Student: The target is the ribonuclease P protein component from Tsukamurella: MLPARYRMSSSRDFATAIKGGRRVGRRSIVVHVMNPAQPAMAFETASPATASERVPGLVVSGNRSMPVVPAPRVGLIVSKAVGNAVARHAVARRLRAAAATLVDELDDGALVVIRALRTATDESSDELAAQLRSGLIKLGAL

The starting minibinder is: PRRYFFRVRRPGAAAAPPDDANDAGYDLFVSESNASYDEMRRRLRRRYGALSVEMMEADGWGLD

Co-folded model of the target and the binder:
């Protein structure tokens, strides 16, 4: 099971990974990775988030001085060559399970897109995880 | 809007289509549109040429 915070929901993020990222093929998947951009902001914080407690007409956000690096995001593309909707759903579930074994090893801000191919229906969740790990290592994301 | 994945053959790439695992000679795209699949396919084929565009499956999160 892949927690929702790791799910890629933005078409911009999909485009970034598939157009701007690096890719590698394995037996039953193609793995796309876009490495995170380093924040340009310094890590110094001029004012921690206590400013909201003093409000002489000042409105402040408690997090405006910290760079925000989101969790890694994982997206799926399941080819129609995989089969009917039931078969594609089953492959997607196995890919989410495979990704769930690896997301804690990814850098914050990483964008990963996994494209399932025709032969993915022949793969267990463990076999997909091995292919995903191998692809991520090749691309430098692990 | 629906999310559409497609690939477009680069000028000068081989005429024979590659297999699914090999995107050599293609640029990859994702686009959002309220258009139906058939309308989106027609638009893309008109824009890029019918022999150059191949539609791909939508995101697995919303397969159904």
């Amino acid at each position: 099971m892949l927690p929702a915070r790791y799910r890629m929901s933005s078409s911009r993020d999909f485009a970034t990974a598939i157009k701007g990222g690096r890719r590698v093929g394995r037996r039953s998947i193609v793995v796309h990775v876009m490495n995170p951009a380093q924040p340009a902001m310094a890590f110094e914080t001029a004012s921690p988030a206590t400013a909201s407690e003093r409000v002489p007409g000042l409105v402040v956000s408690g997090n405006r001085s910290m760079p925000v690096v989101p969790a890694p995001r994982v997206g799926l593309i399941v080819s129609k060559a995989v089969g009917n909707a039931v078969a594609r759903h089953a492959v997607a579930r196995r890919l989410r399970a495979a990704a769930a074994t690896l997301v804690d090893e990814l850098d914050d801000g990483a964008l990963v897109v996994i494209r399932a191919l025709r032969t993915a229906t022949d793969e267990s969740s463990d076999e997909l995880a091995a292919q995903l790990r191998s692809g991520l290592i090749k691309l430098g994301a692990l | 809007p629906r999310r559409y994945f497609f690939r477009v053959r680069r000028p000068g790439a081989a005429a024979a289509p590659p297999d699914d695992a090999n995107d050599a000679g293609y640029d990859l795209f994702v686009s959002e549109s309220n258009a139906s699949y058939d309308e989106m396919r027609r638009r893309l084929r008109r824009r890029y040429g019918a022999l150059s565009v191949e539609m791909m499956e939508a995101d697995g999160w919303g397969l159904d």

Tutor: Every structure and binding effect here is a computational prediction, not a measurement.

Student: What does the binder mutation V30A do in the first trial?

Tutor: Predicted binding is weaker. Binder V30, in strand 2, rests against target F14 and A15, whereas the variant has no reliable placement. Alanine may leave too little nonpolar contact in this design.

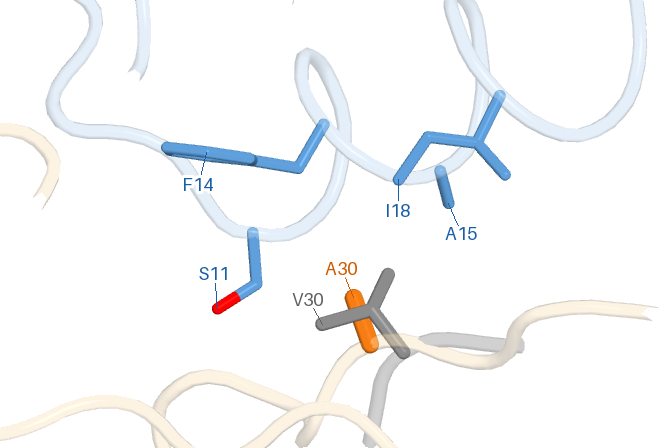
V30A near target S11, F14, A15 and I18, with the old side chain gray, the new orange and target residues blue. The close-ups each come from a single predicted structure, whose polar contacts are dashed; the text follows the consensus of the predictions, so the two can differ.

Student: What about A21D, F29Y, M56D and W61Y together?

Tutor: They are predicted to be neutral. Binder position 29 lets go of target K19, and 56 trades target R115 for I77 and S79. Binder Y61 reaches target R7, while binder D21 only grazes the target. The starting design remains the incumbent, our best so far.

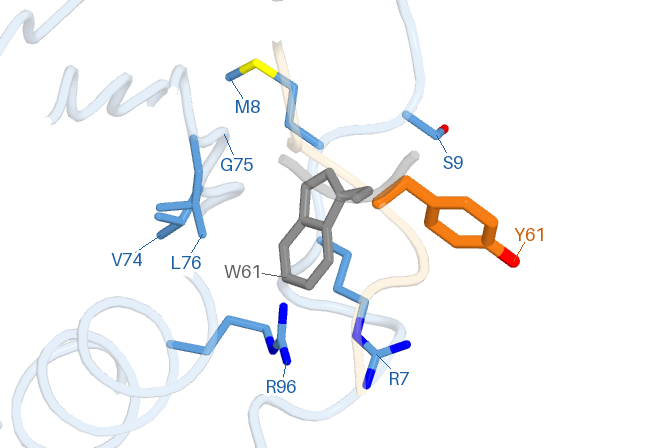
W61Y with target R7, L76 and R96.

Student: And F5M?

Tutor: Computed binding holds level. This strand 1 position keeps target I77 and exchanges F14 for I18 and R115, so another nonpolar side chain seems acceptable.

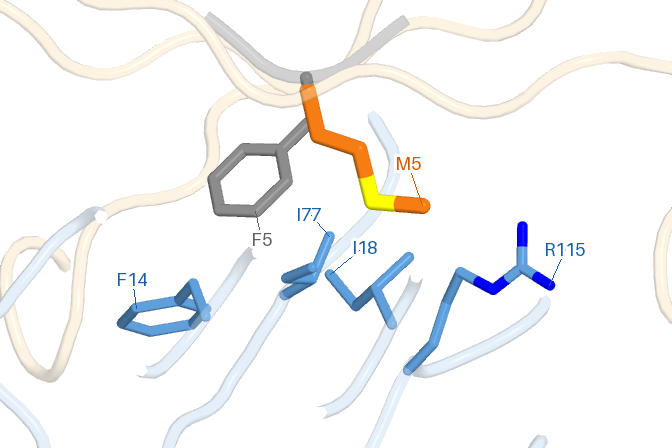
F5M among target F14, I18, I77 and R115.

Student: How does L63I fare?

Tutor: It is predicted to be neutral. The loop leucine touches target V78, R88 and H89, while isoleucine finds no lasting partner. The contacts don't explain why that costs so little.

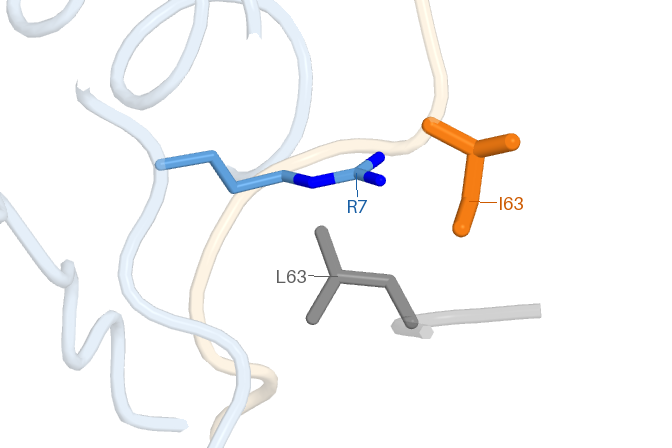
L63I near target R7, with the old binder overlaid on the new pose.

Student: What happens with F5I, D23N, F29K and D59Q?

Tutor: A predicted loss, with no dependable pose. D23N removes the charge that pairs with target R23 and R115, and F29K puts a positive charge near target K19. Either could hurt, but neither is isolated.

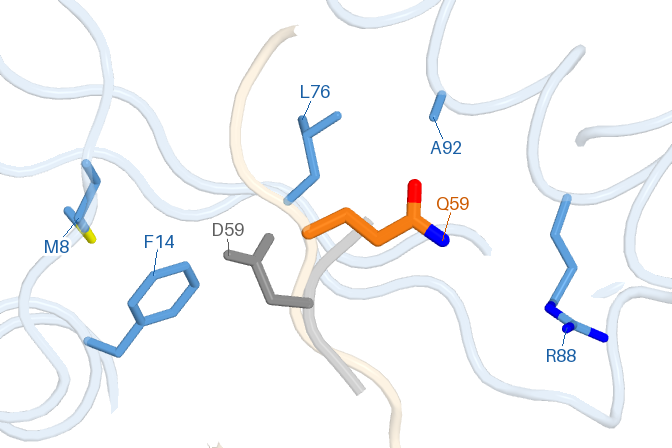
D59Q with target F14, L76 and R88.

Student: And F29N alone?

Tutor: Predicted binding is about the same. Asparagine stays against target K19 and adds a hydrogen bond to it, so the ring appears dispensable.

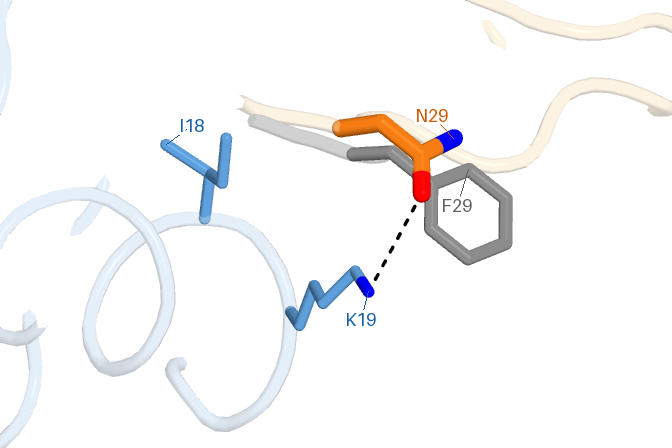
F29N beside target I18 and K19.

Student: What about its strand 2 neighbor, L28M?

Tutor: The mutation is predicted to be neutral. Both nonpolar side chains lie against target I18. Binder D19 gains a salt bridge to target R118, without evident benefit.

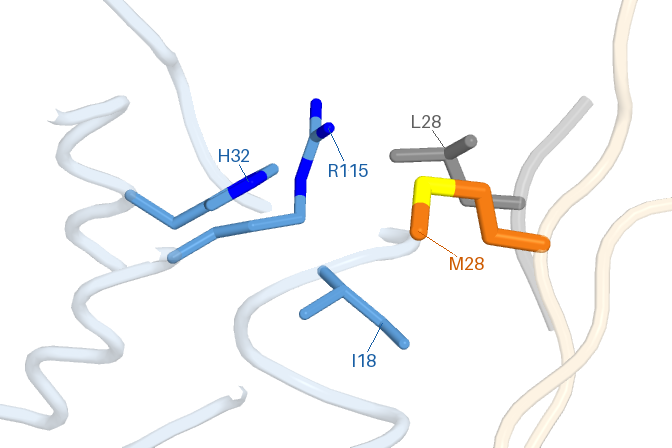
L28M with target I18, H32 and R115.

Student: How do F5P, D23E, L28I and D59E do?

Tutor: The set is computed to be unfavorable, and its placement is uncertain. Proline lacks a backbone amide hydrogen and may disrupt strand 1 where it meets target F14 and I77, though the other mutations could contribute.

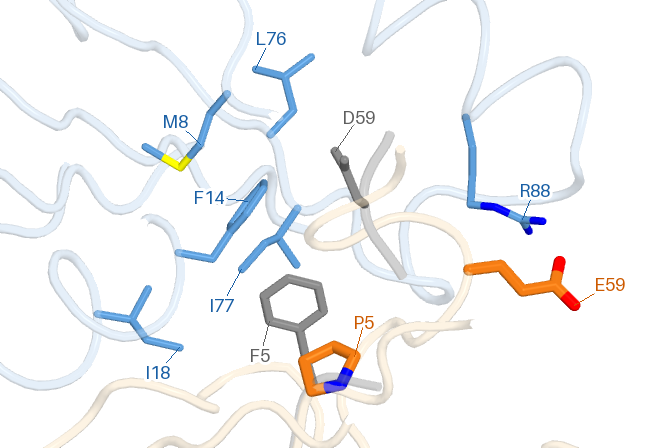
D59E and F5P near target F14, I77 and R88, with the variant overlaid on the earlier pose.

Student: And A24E, F29E, Y37R and D59I?

Tutor: Computed binding hardly moves. Binder E24 and E29 form salt bridges with target R23 and K19, respectively, and binder I59 meets target V78 and R88. However, binder R37, in the helix, sits near the likewise positive target K80, perhaps offsetting those additions.

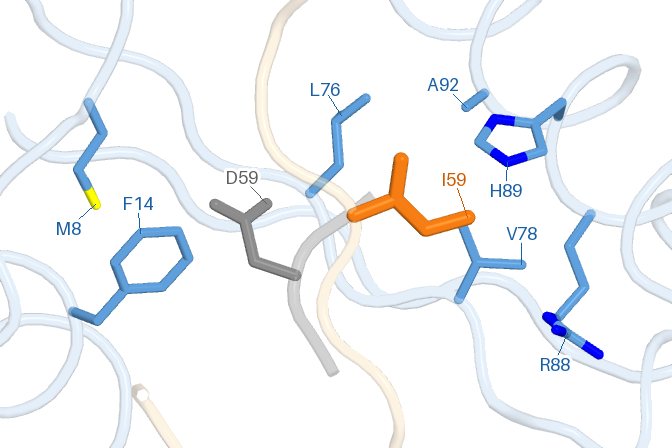
D59I with target L76, V78 and R88.

Student: What does the charge reversal E57R do?

Tutor: It is predicted to be neutral. This loop residue's salt bridge to target R88 gives way to neighboring like charges, but a new backbone hydrogen bond with target V78 may compensate.

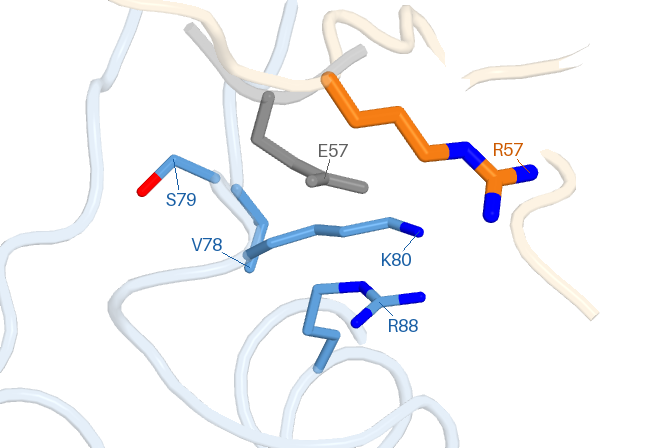
E57R near target V78, S79, K80 and R88.

Student: And E32L?

Tutor: Predicted binding is roughly unchanged, though the pose is doubtful. Leucine cannot reproduce the glutamate's side-chain hydrogen bond to target S11, and its own contacts are unknown.

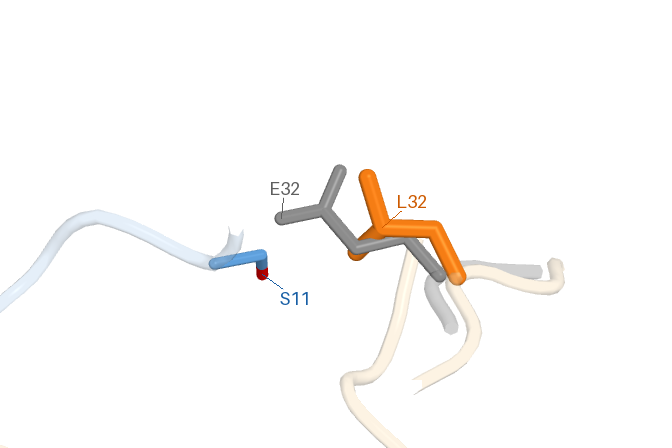
E32L beside target S11.

Student: What comes of G60F?

Tutor: A large predicted gain, making this the new incumbent. Glycine, in strand 4, has no stable target contact, while phenylalanine settles against target F14 and I77, plausibly burying a hydrophobic patch. The pose also shifts: binder F5 leaves target F14 and picks up R115, and binder D19 reaches target L117.

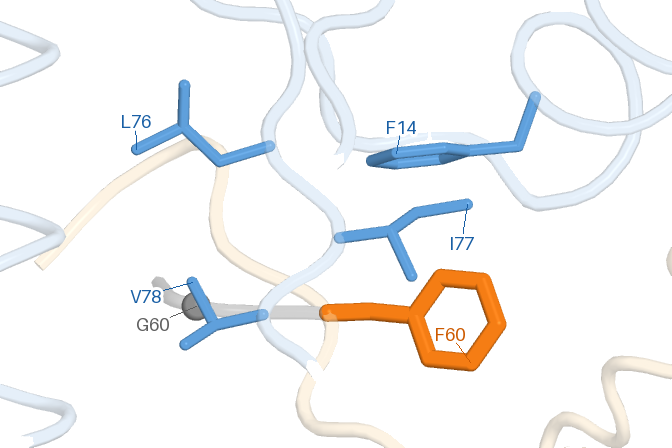
G60F with target F14, L76, I77 and V78.

Student: What does G62D do on that background?

Tutor: Computed binding goes up, and the mutation is kept. The loop glycine only brushes the target. Aspartate forms a salt bridge with target R7, and its backbone hydrogen bonds to target R96. An acid probably suits these positive surroundings.

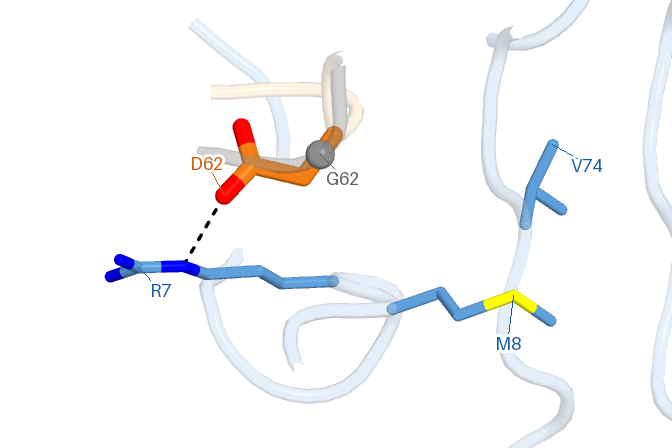
G62D near target R7, M8 and V74.

Student: How about R3L, F29Y, V30A and W61Y?

Tutor: Together they are predicted to be beneficial, and all join the incumbent. Binder L3 stays against target S11 and F14 but loses arginine's hydrogen bonds. Binder Y29 retains target K19, and binder A30 keeps target A15 and I18 while releasing F14. Binder Y61 preserves the backbone hydrogen bond with target L76 and still contacts V78, R88 and A92. Binder D62 gains a salt bridge to target R96.

No single mutation earns the credit. V30A alone is a predicted loss in the starting design; perhaps it is tolerated now because binder F60 covers target F14.

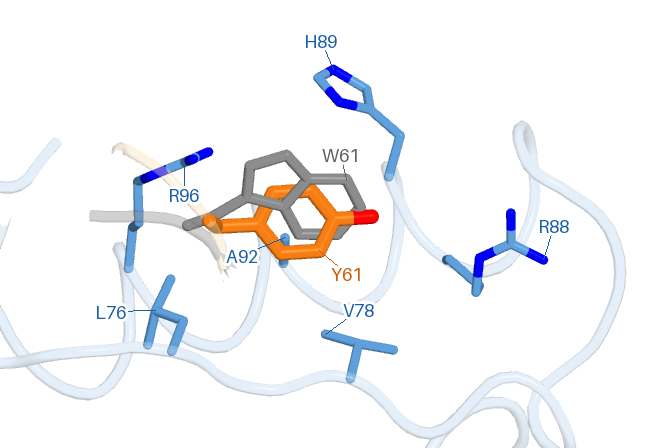
W61Y with target L76, V78, R88 and A92.

Student: What does L63G do?

Tutor: Predicted binding is far weaker. In the incumbent, this leucine lies against target F14, while glycine offers only a backbone hydrogen bond to target R7. Binder D62 loses its salt bridge to target R96, and binder D64 its backbone pairing with target S9. Lost hydrophobic contact and a looser loop may both matter.

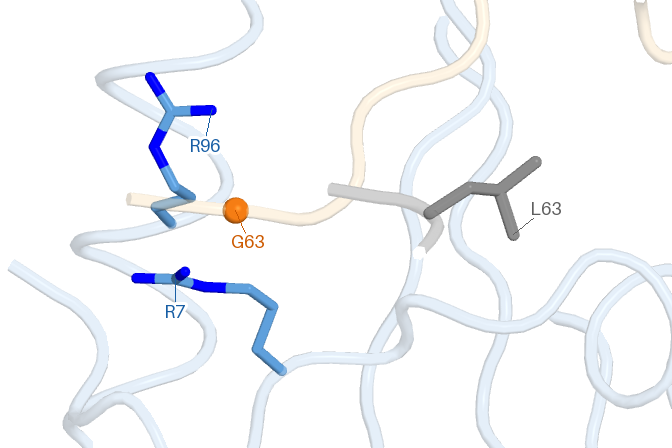
L63G near target R7 and R96, with the old binder overlaid on the new pose.

Student: And D20N, Y26D, Y29F and D64W?

Tutor: They are predicted to be strongly deleterious, leaving no trustworthy pose. In the incumbent, binder Y26 hydrogen bonds through its backbone to target R23, and binder D64 holds target S9 by backbone and side chain. Disturbing either might matter, but the effects cannot be separated.

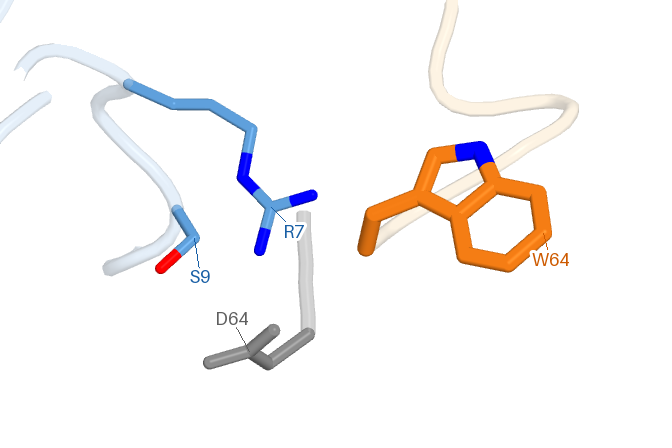
D64W near target R7 and S9, with the variant overlaid on the earlier pose.

Student: What about Y26E by itself?

Tutor: Computed binding goes down sharply, and the binder cannot be placed reliably. Tyrosine's bond to target R23 uses its backbone, so the contacts don't explain this. The ring may help hold strand 2 in shape, which would also fit the trial containing Y26D.

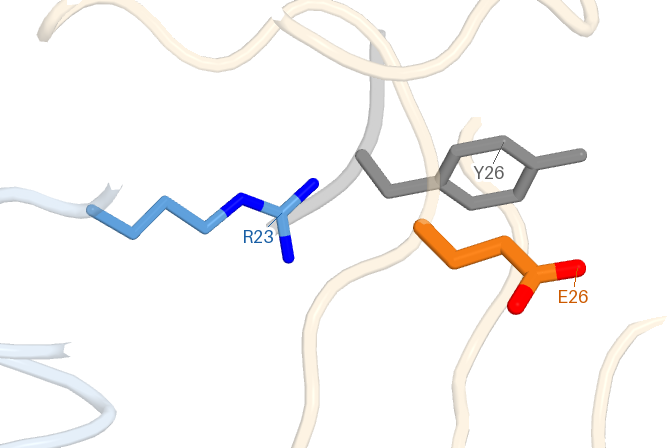
Y26E beside target R23.

Student: And A30Y?

Tutor: A large predicted loss. Tyrosine keeps target A15 but loses I18, binder Y29 leaves target K19, and binder D19 loses hydrogen bonds to target S79 and R118. The ring is probably too bulky here.

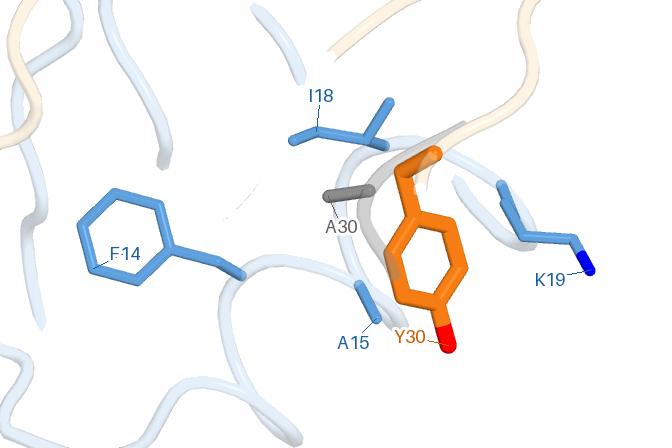
A30Y with target F14, A15, I18 and K19.

Student: Which design is best overall?

Tutor: The one carrying R3L, F29Y, V30A, G60F, W61Y and G62D. Its predicted binding is far stronger than the starting design's, and its interface is confidently modelled.

Its sequence is: PRLYFFRVRRPGAAAAPPDDANDAGYDLYASESNASYDEMRRRLRRRYGALSVEMMEADFYDLD

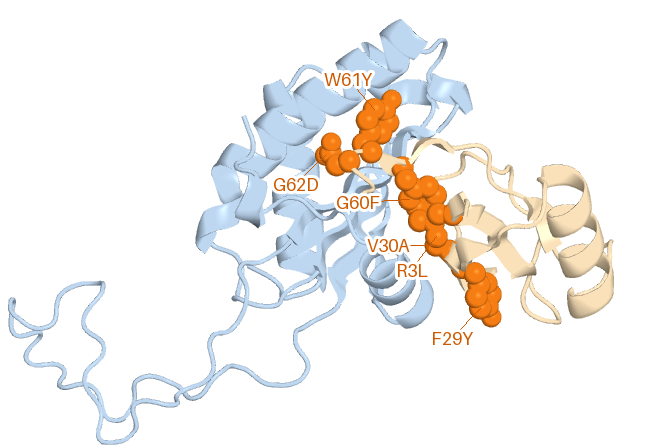
The final complex, with the target pale blue, the binder pale orange and side chains differing from the start as orange spheres.

Student: So what does this target want from a binder?

Tutor: The predictions favor hydrophobic cover for target F14, I18 and I77. Binder F60 has the clearest support, followed by L63, with L3 and F5 alongside. They also favor acids facing target arginines: binder D62 near target R7 and R96 and, less directly tested, binder D23 by target R23 and R115. Binder E57, D59 and Y61 pair their backbones with target K80, V78 and L76, while binder D64 pairs with target S9.

On the binder, the predictions favor keeping tyrosine at 26 and a small nonpolar residue at 30. They argue against an acid at 26, a bulky ring at 30 and glycine at 63, and against assuming that every added salt bridge helps.